Editing a minibinder against a DUF4174 protein from Runella zeae

The binder covered a surface near the C-terminus of the target, a DUF4174 domain-containing protein from Runella zeae: an exposed strand edge, a largely nonpolar helix face beside it, and a following helical stretch ending in charged residues. The 71-residue minibinder paired a short strand with that edge and laid two helices over the rest.

Target sequence: MMIYLAWAALLLGETSLTEKLQNLTWKKRVVVIYSPHRNDAEFQLQKKLFEGFYNDFLERDLVVLEYTLANLSVEDRQVLNQRFEYNPRRFGCWLVGKDGTIKLSSYEPVNSSVLFGLIDAMPMRQAEKKKS

Starting binder: MRKLSEEEKKARREEFEKKLQKAVEQTIELGKENGDSEEEVREDLKSLYKNAKMILKEYLNGNIDSVSFMG

Backbone model:
Amino acid sequence: MMIYLAWAALLLGETSLTEKLQNLTWKKRVVVIYSPHRNDAEFQLQKKLFEGFYNDFLERDLVVLEYTLANLSVEDRQVLNQRFEYNPRRFGCWLVGKDGTIKLSSYEPVNSSVLFGLIDAMPMRQAEKKKS
Amino acid sequence: MRKLSEEEKKARREEFEKKLQKAVEQTIELGKENGDSEEEVREDLKSLYKNAKMILKEYLNGNIDSVSFMG
């Protein structure tokens, strides 16, 4: 039991973007953020815009995945290109719903109010709030 | 941020309105399935329209590139 939990955590840290998204389907909403370089202003702004909202993320089952050129495998680049239609020279931010489909895409940083407002507008989210 | 032509704004508004209508229908249907009161459903719809108005503004201004409520 405990070995499986340790291996699962390790696999999530080493797994492809495809496997992460498959494992999270129907469990979590996923924000994917990408920038060519970690020190890019838009990438850092996006991370700053999400600071201080831990409870809001937890309440909405929301997980953030961060990608830059330095940590992208060939496979992950293909997923970002084909599924997310990313521009490798630009910042990008995407929301993946619990059904695994993209609900928001933006080539500019997204304020937390916009992200939460979109999630809260979803009928699935409204139903979730009543079952908690 | 990019500026949208009036034709692009019209197309985005029509697309968004169709998605919003589906979200309204789903909200009502889930309320029925869950046994929610009419007041609870009305509050859910008020929240839906409030959030949708904010999102539509961002979408028409070109601040986000695509959006969907379902899922």
């Amino acid at each position: 039991m405990m070995i499986y939990l340790a291996w699962a955590a390790l696999l999530l840290g080493e797994t492809s973007l495809t496997e992460k998204l498959q494992n999270l389907t129907w469990k979590k909403r996923v924000v994917v953020i990408y920038s060519p370089h970690r020190n890019d202003a838009e990438f850092q702004l996006q991370k700053k815009l999400f600071e201080g909202f831990y409870n809001d993320f937890l309440e909405r089952d929301l997980v953030v995945l961060e990608y830059t050129l330095a940590n992208l495998s060939v496979e992950d680049r293909q997923v970002l290109n084909q599924r997310f239609e990313y521009n490798p020279r630009r910042f990008g931010c995407w929301l993946v719903g619990k059904d695994g489909t993209i609900k928001l895409s933006s080539y500019e940083p997204v304020n937390s109010s916009v992200l939460f407002g979109l999630i809260d507008a979803m009928p699935m989210r409204q139903a979730e709030k009543k079952k908690s | 941020m990019r500026k949208l032509s009036e034709e692009e704004k019209k197309a985005r508004r029509e697309e968004f309105e169709k998605k919003l209508q589906k979200a309204v229908e789903q909200t009502i249907e889930l309320g029925k399935e869950n046994g929610d009161s009419e007041e609870e459903v009305r509050e859910d719809l008020k929240s839906l329209y409030k959030n949708a108005k904010m999102i539509l503004k961002e979408y028409l201004n070109g601040n986000i590139d695509s959006v969907s409520f379902m899922g």

All structures and binding effects here were computed, and would need experiments to confirm them. Each variant was built on and compared with the parent, meaning the best design up to that point. Residues numbered up to 71 below belong to the binder, and higher numbers to the target.

1. Ser66→Asp changed a binder strand residue that hydrogen-bonded to target Ser105 through both backbone and side chain. Predicted binding was essentially unchanged. Aspartate kept only the backbone pairing, which suggested that the serine hydroxyl contributed little.

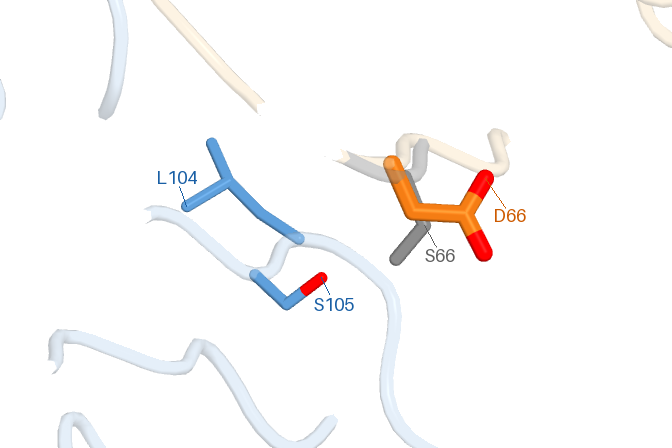
Ser66→Asp beside target Leu104 and Ser105, with the old side chain in gray, the new one in orange and target residues in blue. These views use one predicted model apiece and draw its polar contacts as dashes; the text goes by what most predictions agree on, which may be fewer bonds.

2. Asp36→Leu and Asn63→Leu altered two binder loops. Asp36 had formed a salt bridge with target Lys130, and the backbone of Asn63 had bonded to Ser106. The pair made no real difference to predicted binding. Leu36 still lay against Lys130 without the charge pairing, Leu63 kept the backbone bond, and binder Ile64 picked up Leu104. The salt bridge seemed dispensable, unless the other changes offset its loss.

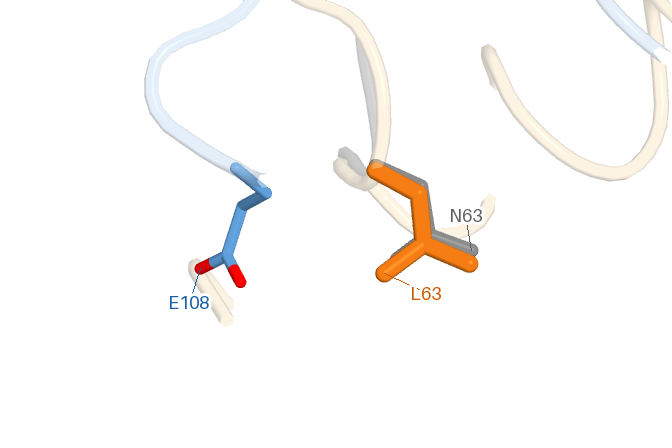
Asn63→Leu, shown with target Glu108.

3. Asp36→Glu lengthened the acid that paired with target Lys130. Predicted binding stayed about level with the parent. The salt bridge survived, and binder Met1 came to rest against Glu108. A loop and a flexible lysine could probably absorb the extra methylene.

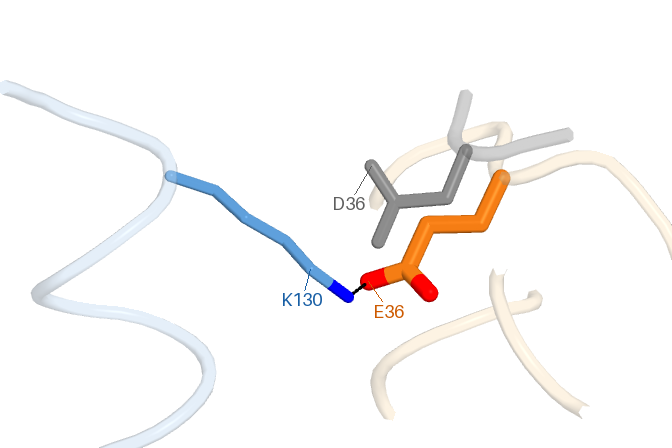
Asp36→Glu next to target Lys130.

4. Met1→Ala came with Glu58→Asp. The backbone of Met1 had bonded to target Glu108, while Glu58, in the second helix, had leaned on Val114. Predicted binding was much weaker. Ala1 made no lasting contact, Asp58 only grazed Val114, and binder Ile55 lost that valine too, although Ile64 reached Leu104. Poorer coverage of Val114 was a plausible cause, but the detached N-terminus may also have mattered.

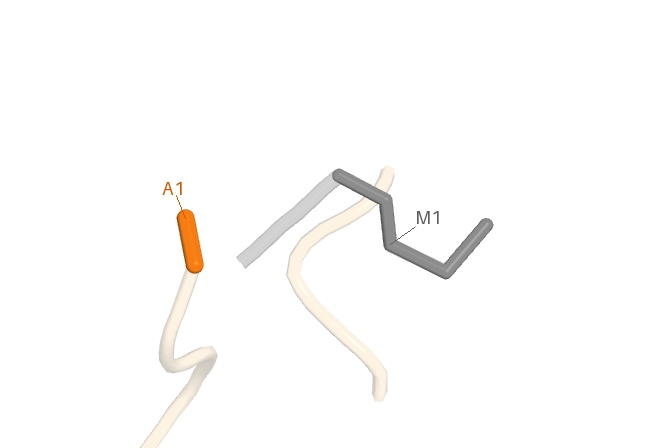
Met1→Ala, with the old binder laid onto the new pose and no target residue close enough to draw.

5. Ser68→Asp and Met70→Ser both lay by target Lys103. Ser68 had paired with its backbone and packed against it, and Met70 had bonded to it through the main chain. This variant had stronger predicted binding and became the parent. The old contacts remained, and Ser70 added a side-chain hydrogen bond to Lys103. An acid near the lysine may have helped, though no salt bridge appeared, and so may removing the bulky methionine. The two effects could not be separated.

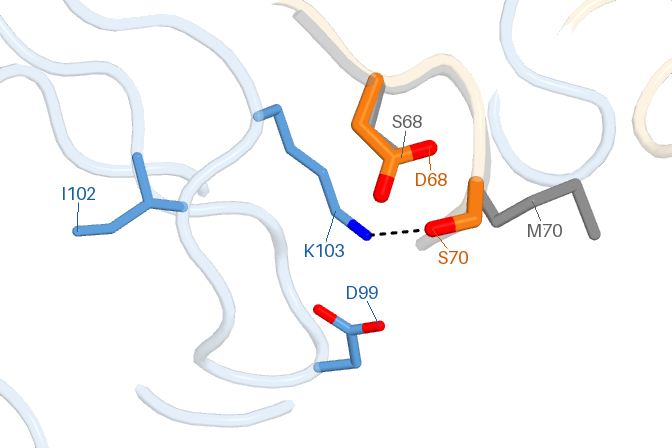
Ser68→Asp and Met70→Ser near target Asp99, Ile102 and Lys103.

6. Ser70→Asp replaced the serine that bonded to target Lys103 by backbone and side chain. There was no appreciable shift in predicted binding. Aspartate kept the backbone bond and formed a salt bridge with the lysine. Exposed charge pairs often repay little more than the cost of displacing water, which may have applied here.

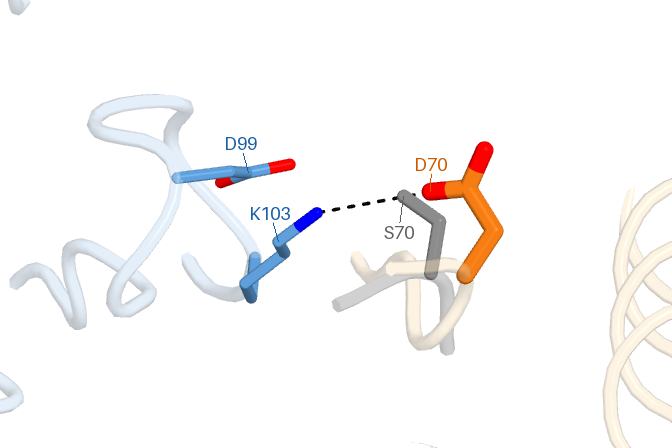
Ser70→Asp with target Asp99 and Lys103.

7. Asp65→Lys and Val67→Pro both fell in the binder strand. Asp65 had paired with target Ser105, packed against Ser106 and bonded to the Tyr107 backbone, while Val67 had rested on Leu118. Predicted binding came out weaker. Lys65 held on to Ser105 alone, Pro67 merely brushed Lys103 and Leu118, and binder Ser66 lost its bonds to Ser105, though Ile64 gained Leu104. Proline lacks an amide hydrogen and fits strands poorly, so it may have disrupted the pairing, but the charge reversal could have shared the blame.

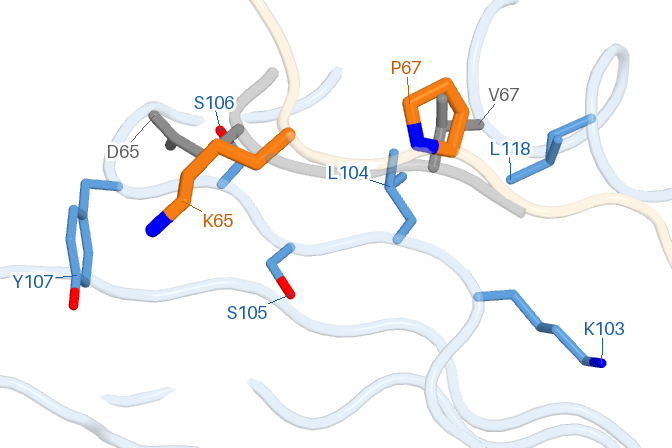
Asp65→Lys and Val67→Pro along target Lys103 through Tyr107, with Leu118.

8. Leu48→Ala trimmed a side chain in the second helix that sat on target Ala121. The result was stronger predicted binding, and the edit was carried into the parent. Alanine still touched Ala121, and binder Ala23 regained contact with Pro123. The smaller side chain probably let the helices settle closer to the target.

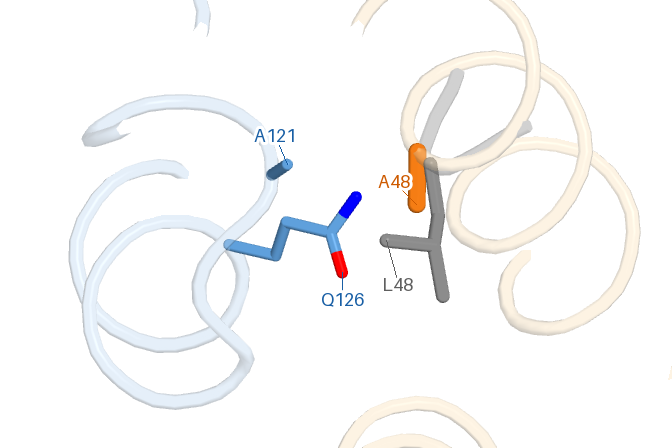
Leu48→Ala near target Ala121 and Gln126.

9. Ala48→Asn put a polar amide where the methyl group met target Ala121. Predicted binding was weaker than the parent's. Asn48 kept that contact and added a hydrogen bond to Gln126, while binder Ile55 touched Val114. The new bond apparently did not compensate for a larger, less helix-friendly residue in a spot that suited a small one.

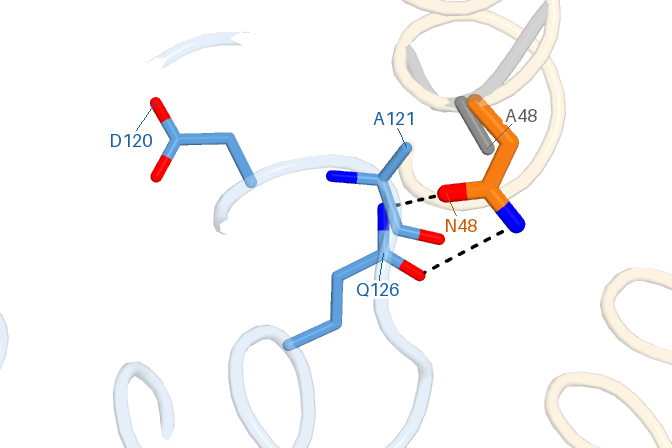
Ala48→Asn with target Asp120, Ala121 and Gln126.

10. Ala23→Lys changed a residue in the first helix that lay against target Pro123. Predicted binding turned out far weaker. Lysine touched Ala121 and Pro123 and bonded to both Gln126 and the Ala121 backbone. However, binder Thr27 lost the hydrogen bond it had made to Gln126 in the parent, and Ala48 lost Ala121. The long, charged chain seemed to crowd a close-fitting patch at its neighbors' expense.

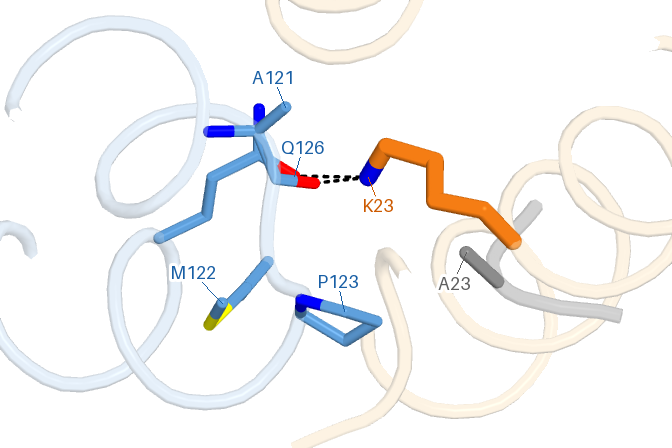
Ala23→Lys among target Ala121, Met122, Pro123 and Gln126.

11. Phe69→Trp enlarged the ring that the binder's C-terminal loop pressed against target Leu118 and Ala121. Much weaker predicted binding followed. Tryptophan kept both contacts and reached Met122, but the bond from binder Thr27 to Gln126 disappeared. The indole was probably too big for the space and shifted the surrounding packing.

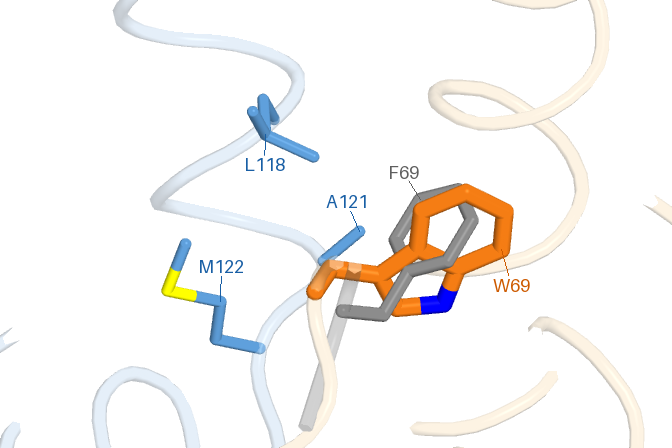
Phe69→Trp against target Leu118, Ala121 and Met122.

12. Phe69→Tyr was combined with Gly71→Lys. Phe69 had packed against target Leu118 and Ala121, and the terminal Gly71 had made a backbone bond with Met124 in the parent. Together they left predicted binding far weaker. Tyr69 kept the ring's contacts, but Lys71 lost the bond and only skimmed Asp99, Lys103, Pro123 and Met124. Binder Thr27 again let go of Gln126, while Ile55 gained Val114. Either a hydroxyl in a nonpolar site or a long side chain in place of glycine could have been responsible.

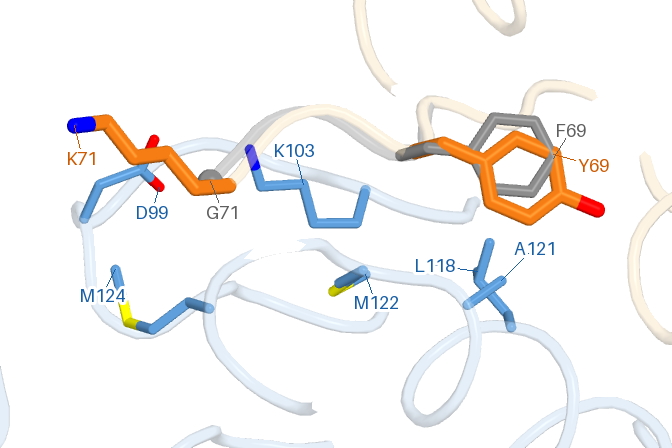
Phe69→Tyr and Gly71→Lys, with target residues including Lys103, Leu118, Ala121 and Met124.

13. Ala23→Glu placed an acid at the binder's contact with target Pro123. Here predicted binding was much weaker. Glutamate still packed against the proline, so the contacts alone did not explain the drop. With both charges faring badly, the position most likely needed something small and nonpolar.

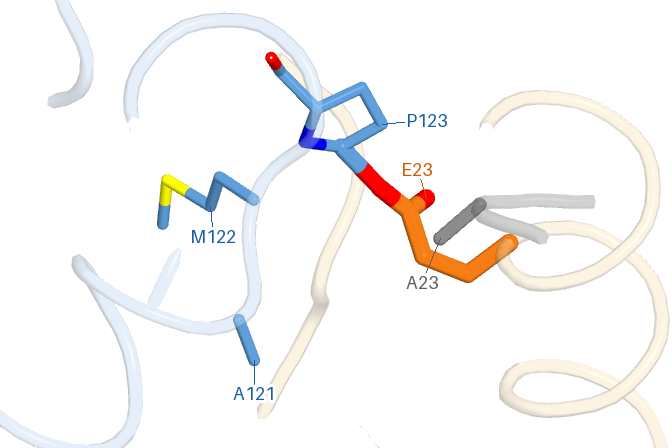
Ala23→Glu beside target Ala121, Met122 and Pro123.

14. Ser70→Gly removed the side chain from a residue hydrogen-bonded to target Lys103. Predicted binding held roughly steady. Glycine kept only a faint contact with the lysine, implying that these bonds were not essential and that the serine hydroxyl was unlikely to explain the gain in variant 5.

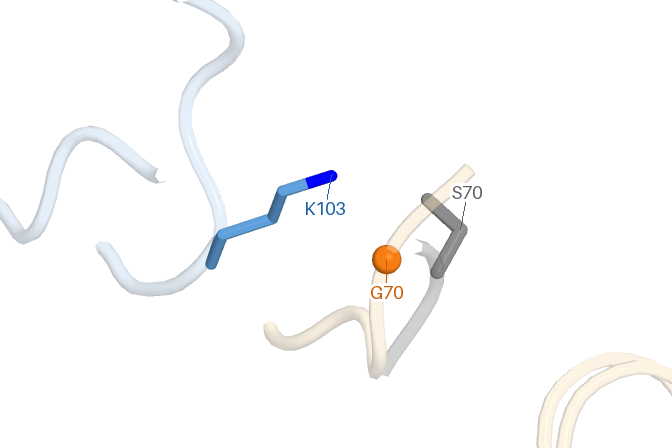
Ser70→Gly next to target Lys103.

15. Asp44→Gln and Asp65→Lys removed two binder acids. Asp44 had bonded to and packed against target Gln126 and formed a salt bridge with Lys130, while Asp65 had engaged Ser105, Ser106 and Tyr107. Predicted binding became much weaker. Gln44 retained only the packing on Gln126. Lys65 paired with Ser105, touched Tyr107 and found a salt bridge to Glu85. Binder Ser66 lost a bond to the Ser105 backbone, and Ile64 met Leu104. The new charge pair evidently did not make up for the losses, though neither edit could be singled out.

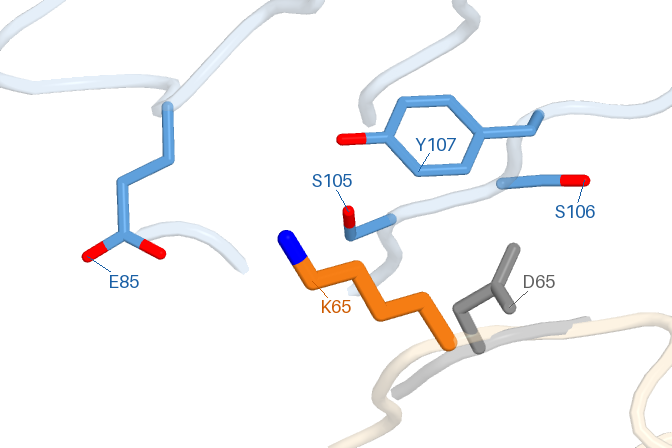
Asp65→Lys with target Glu85, Ser105, Ser106 and Tyr107.

16. Glu40→Phe and Glu58→Arg both sat in the second helix, where Glu40 had only just reached target Lys130 and Glu58 had packed against Val114. The variant showed far weaker predicted binding. Phe40 found no stable partner, Arg58 stayed on Val114, binder Asp65 lost Ser106, and Ile64 gained Leu104. These modest changes did not account for so large a drop. The loss of negative charge was one possible reason.

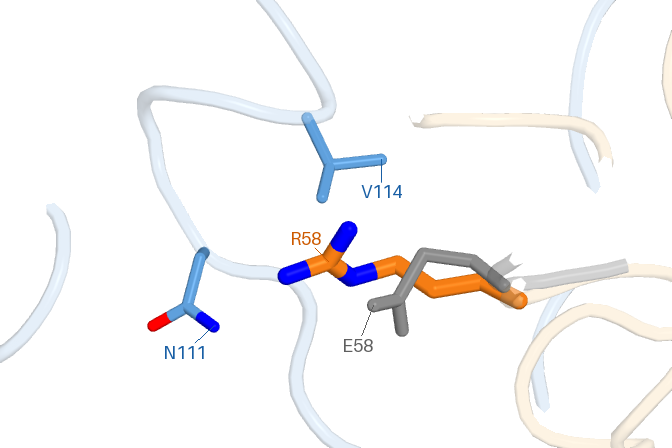
Glu58→Arg near target Asn111 and Val114.

17. Leu30→Phe and Asn51→Ala changed one residue in each binder helix. Leu30 had rested on target Pro123 and Asn51 on Gly117. Predicted binding ended up much weaker. Both replacements kept those partners, but binder Thr27 lost its bond to Gln126. The larger ring may have displaced the first helix, or alanine may have filled the space over Gly117 less well.

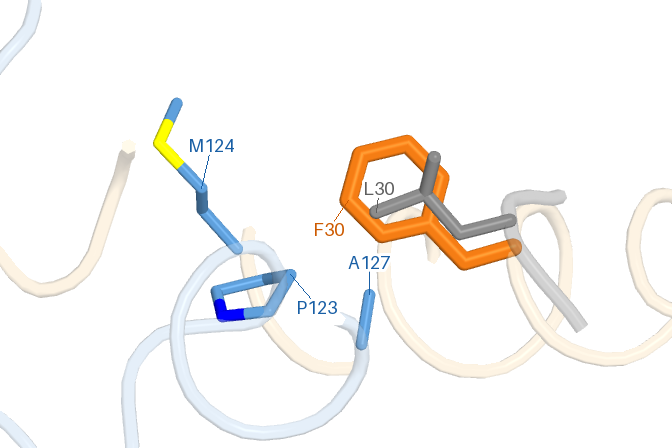
Leu30→Phe by target Pro123, Met124 and Ala127.

18. Met1→Ser accompanied Asp65→Glu. Met1 had bonded to and packed against target Glu108, and Asp65 had paired with Ser105, touched Ser106 and bonded to the Tyr107 backbone. Predicted binding was stronger, and both edits were kept. Ser1 preserved the backbone bond to Glu108. Glu65 stayed paired with Ser105 and now packed against Tyr107 in place of its other contacts. Binder Ile55 recovered Val114, while Ser66 lost a bond to the Ser105 backbone. The longer acid may have suited the tyrosine better, but its share could not be told apart from that of Ser1.

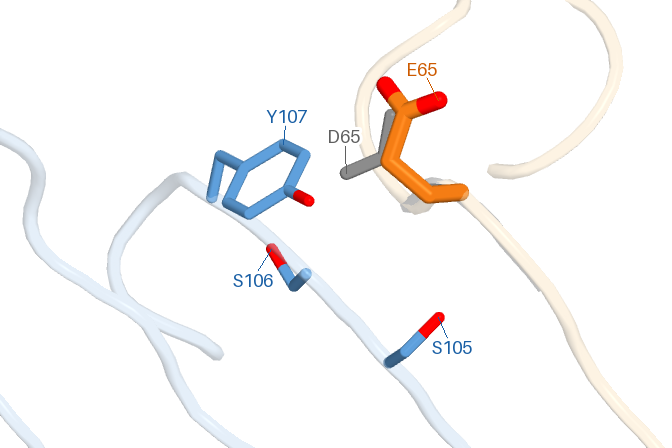
Asp65→Glu alongside target Ser105, Ser106 and Tyr107.

Variant 18 was the best design overall, carrying Met1→Ser, Leu48→Ala, Asp65→Glu, Ser68→Asp and Met70→Ser. Its predicted binding was far stronger than that of the starting binder, and its interface was modelled with confidence.

Final binder: SRKLSEEEKKARREEFEKKLQKAVEQTIELGKENGDSEEEVREDLKSAYKNAKMILKEYLNGNIESVDFSG

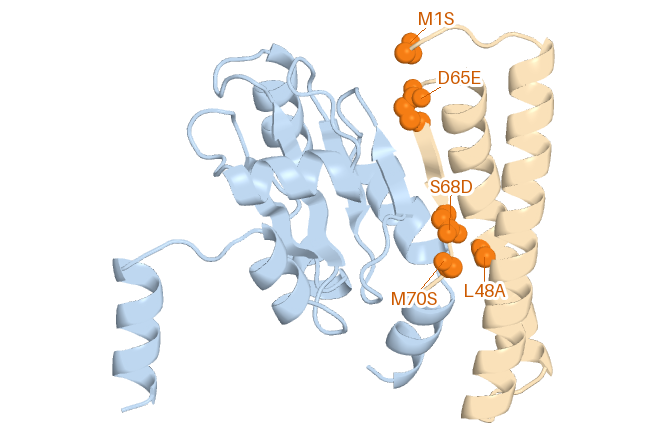
The final complex, with the target in pale blue, the binder in pale orange and side chains that differ from the start as orange spheres.

For this target, the predictions favored an intact binder strand from 65 to 68, paired with target Lys103 and Ser105, and a close nonpolar fit over Val114, Leu118, Ala121 and Pro123. That meant alanine at binder positions 23 and 48 and phenylalanine at 69, with Leu30, Ile55 and Val67 completing the packing. The Thr27 bond to Gln126 vanished in several much weaker predictions and looked worth preserving.

Around that core, the preferred designs had acids at 44, 58, 65 and 68, although none was tested in isolation, while positions 36, 66 and 70 tolerated substitution. The predictions argued against long charged residues at 23, leucine or asparagine at 48 and tryptophan at 69. With less certainty, since these came in paired edits, they also argued against proline in the strand, replacing Gly71 with lysine, and turning the binder's acids into bases. An added hydrogen bond or salt bridge was not enough by itself to strengthen predicted binding.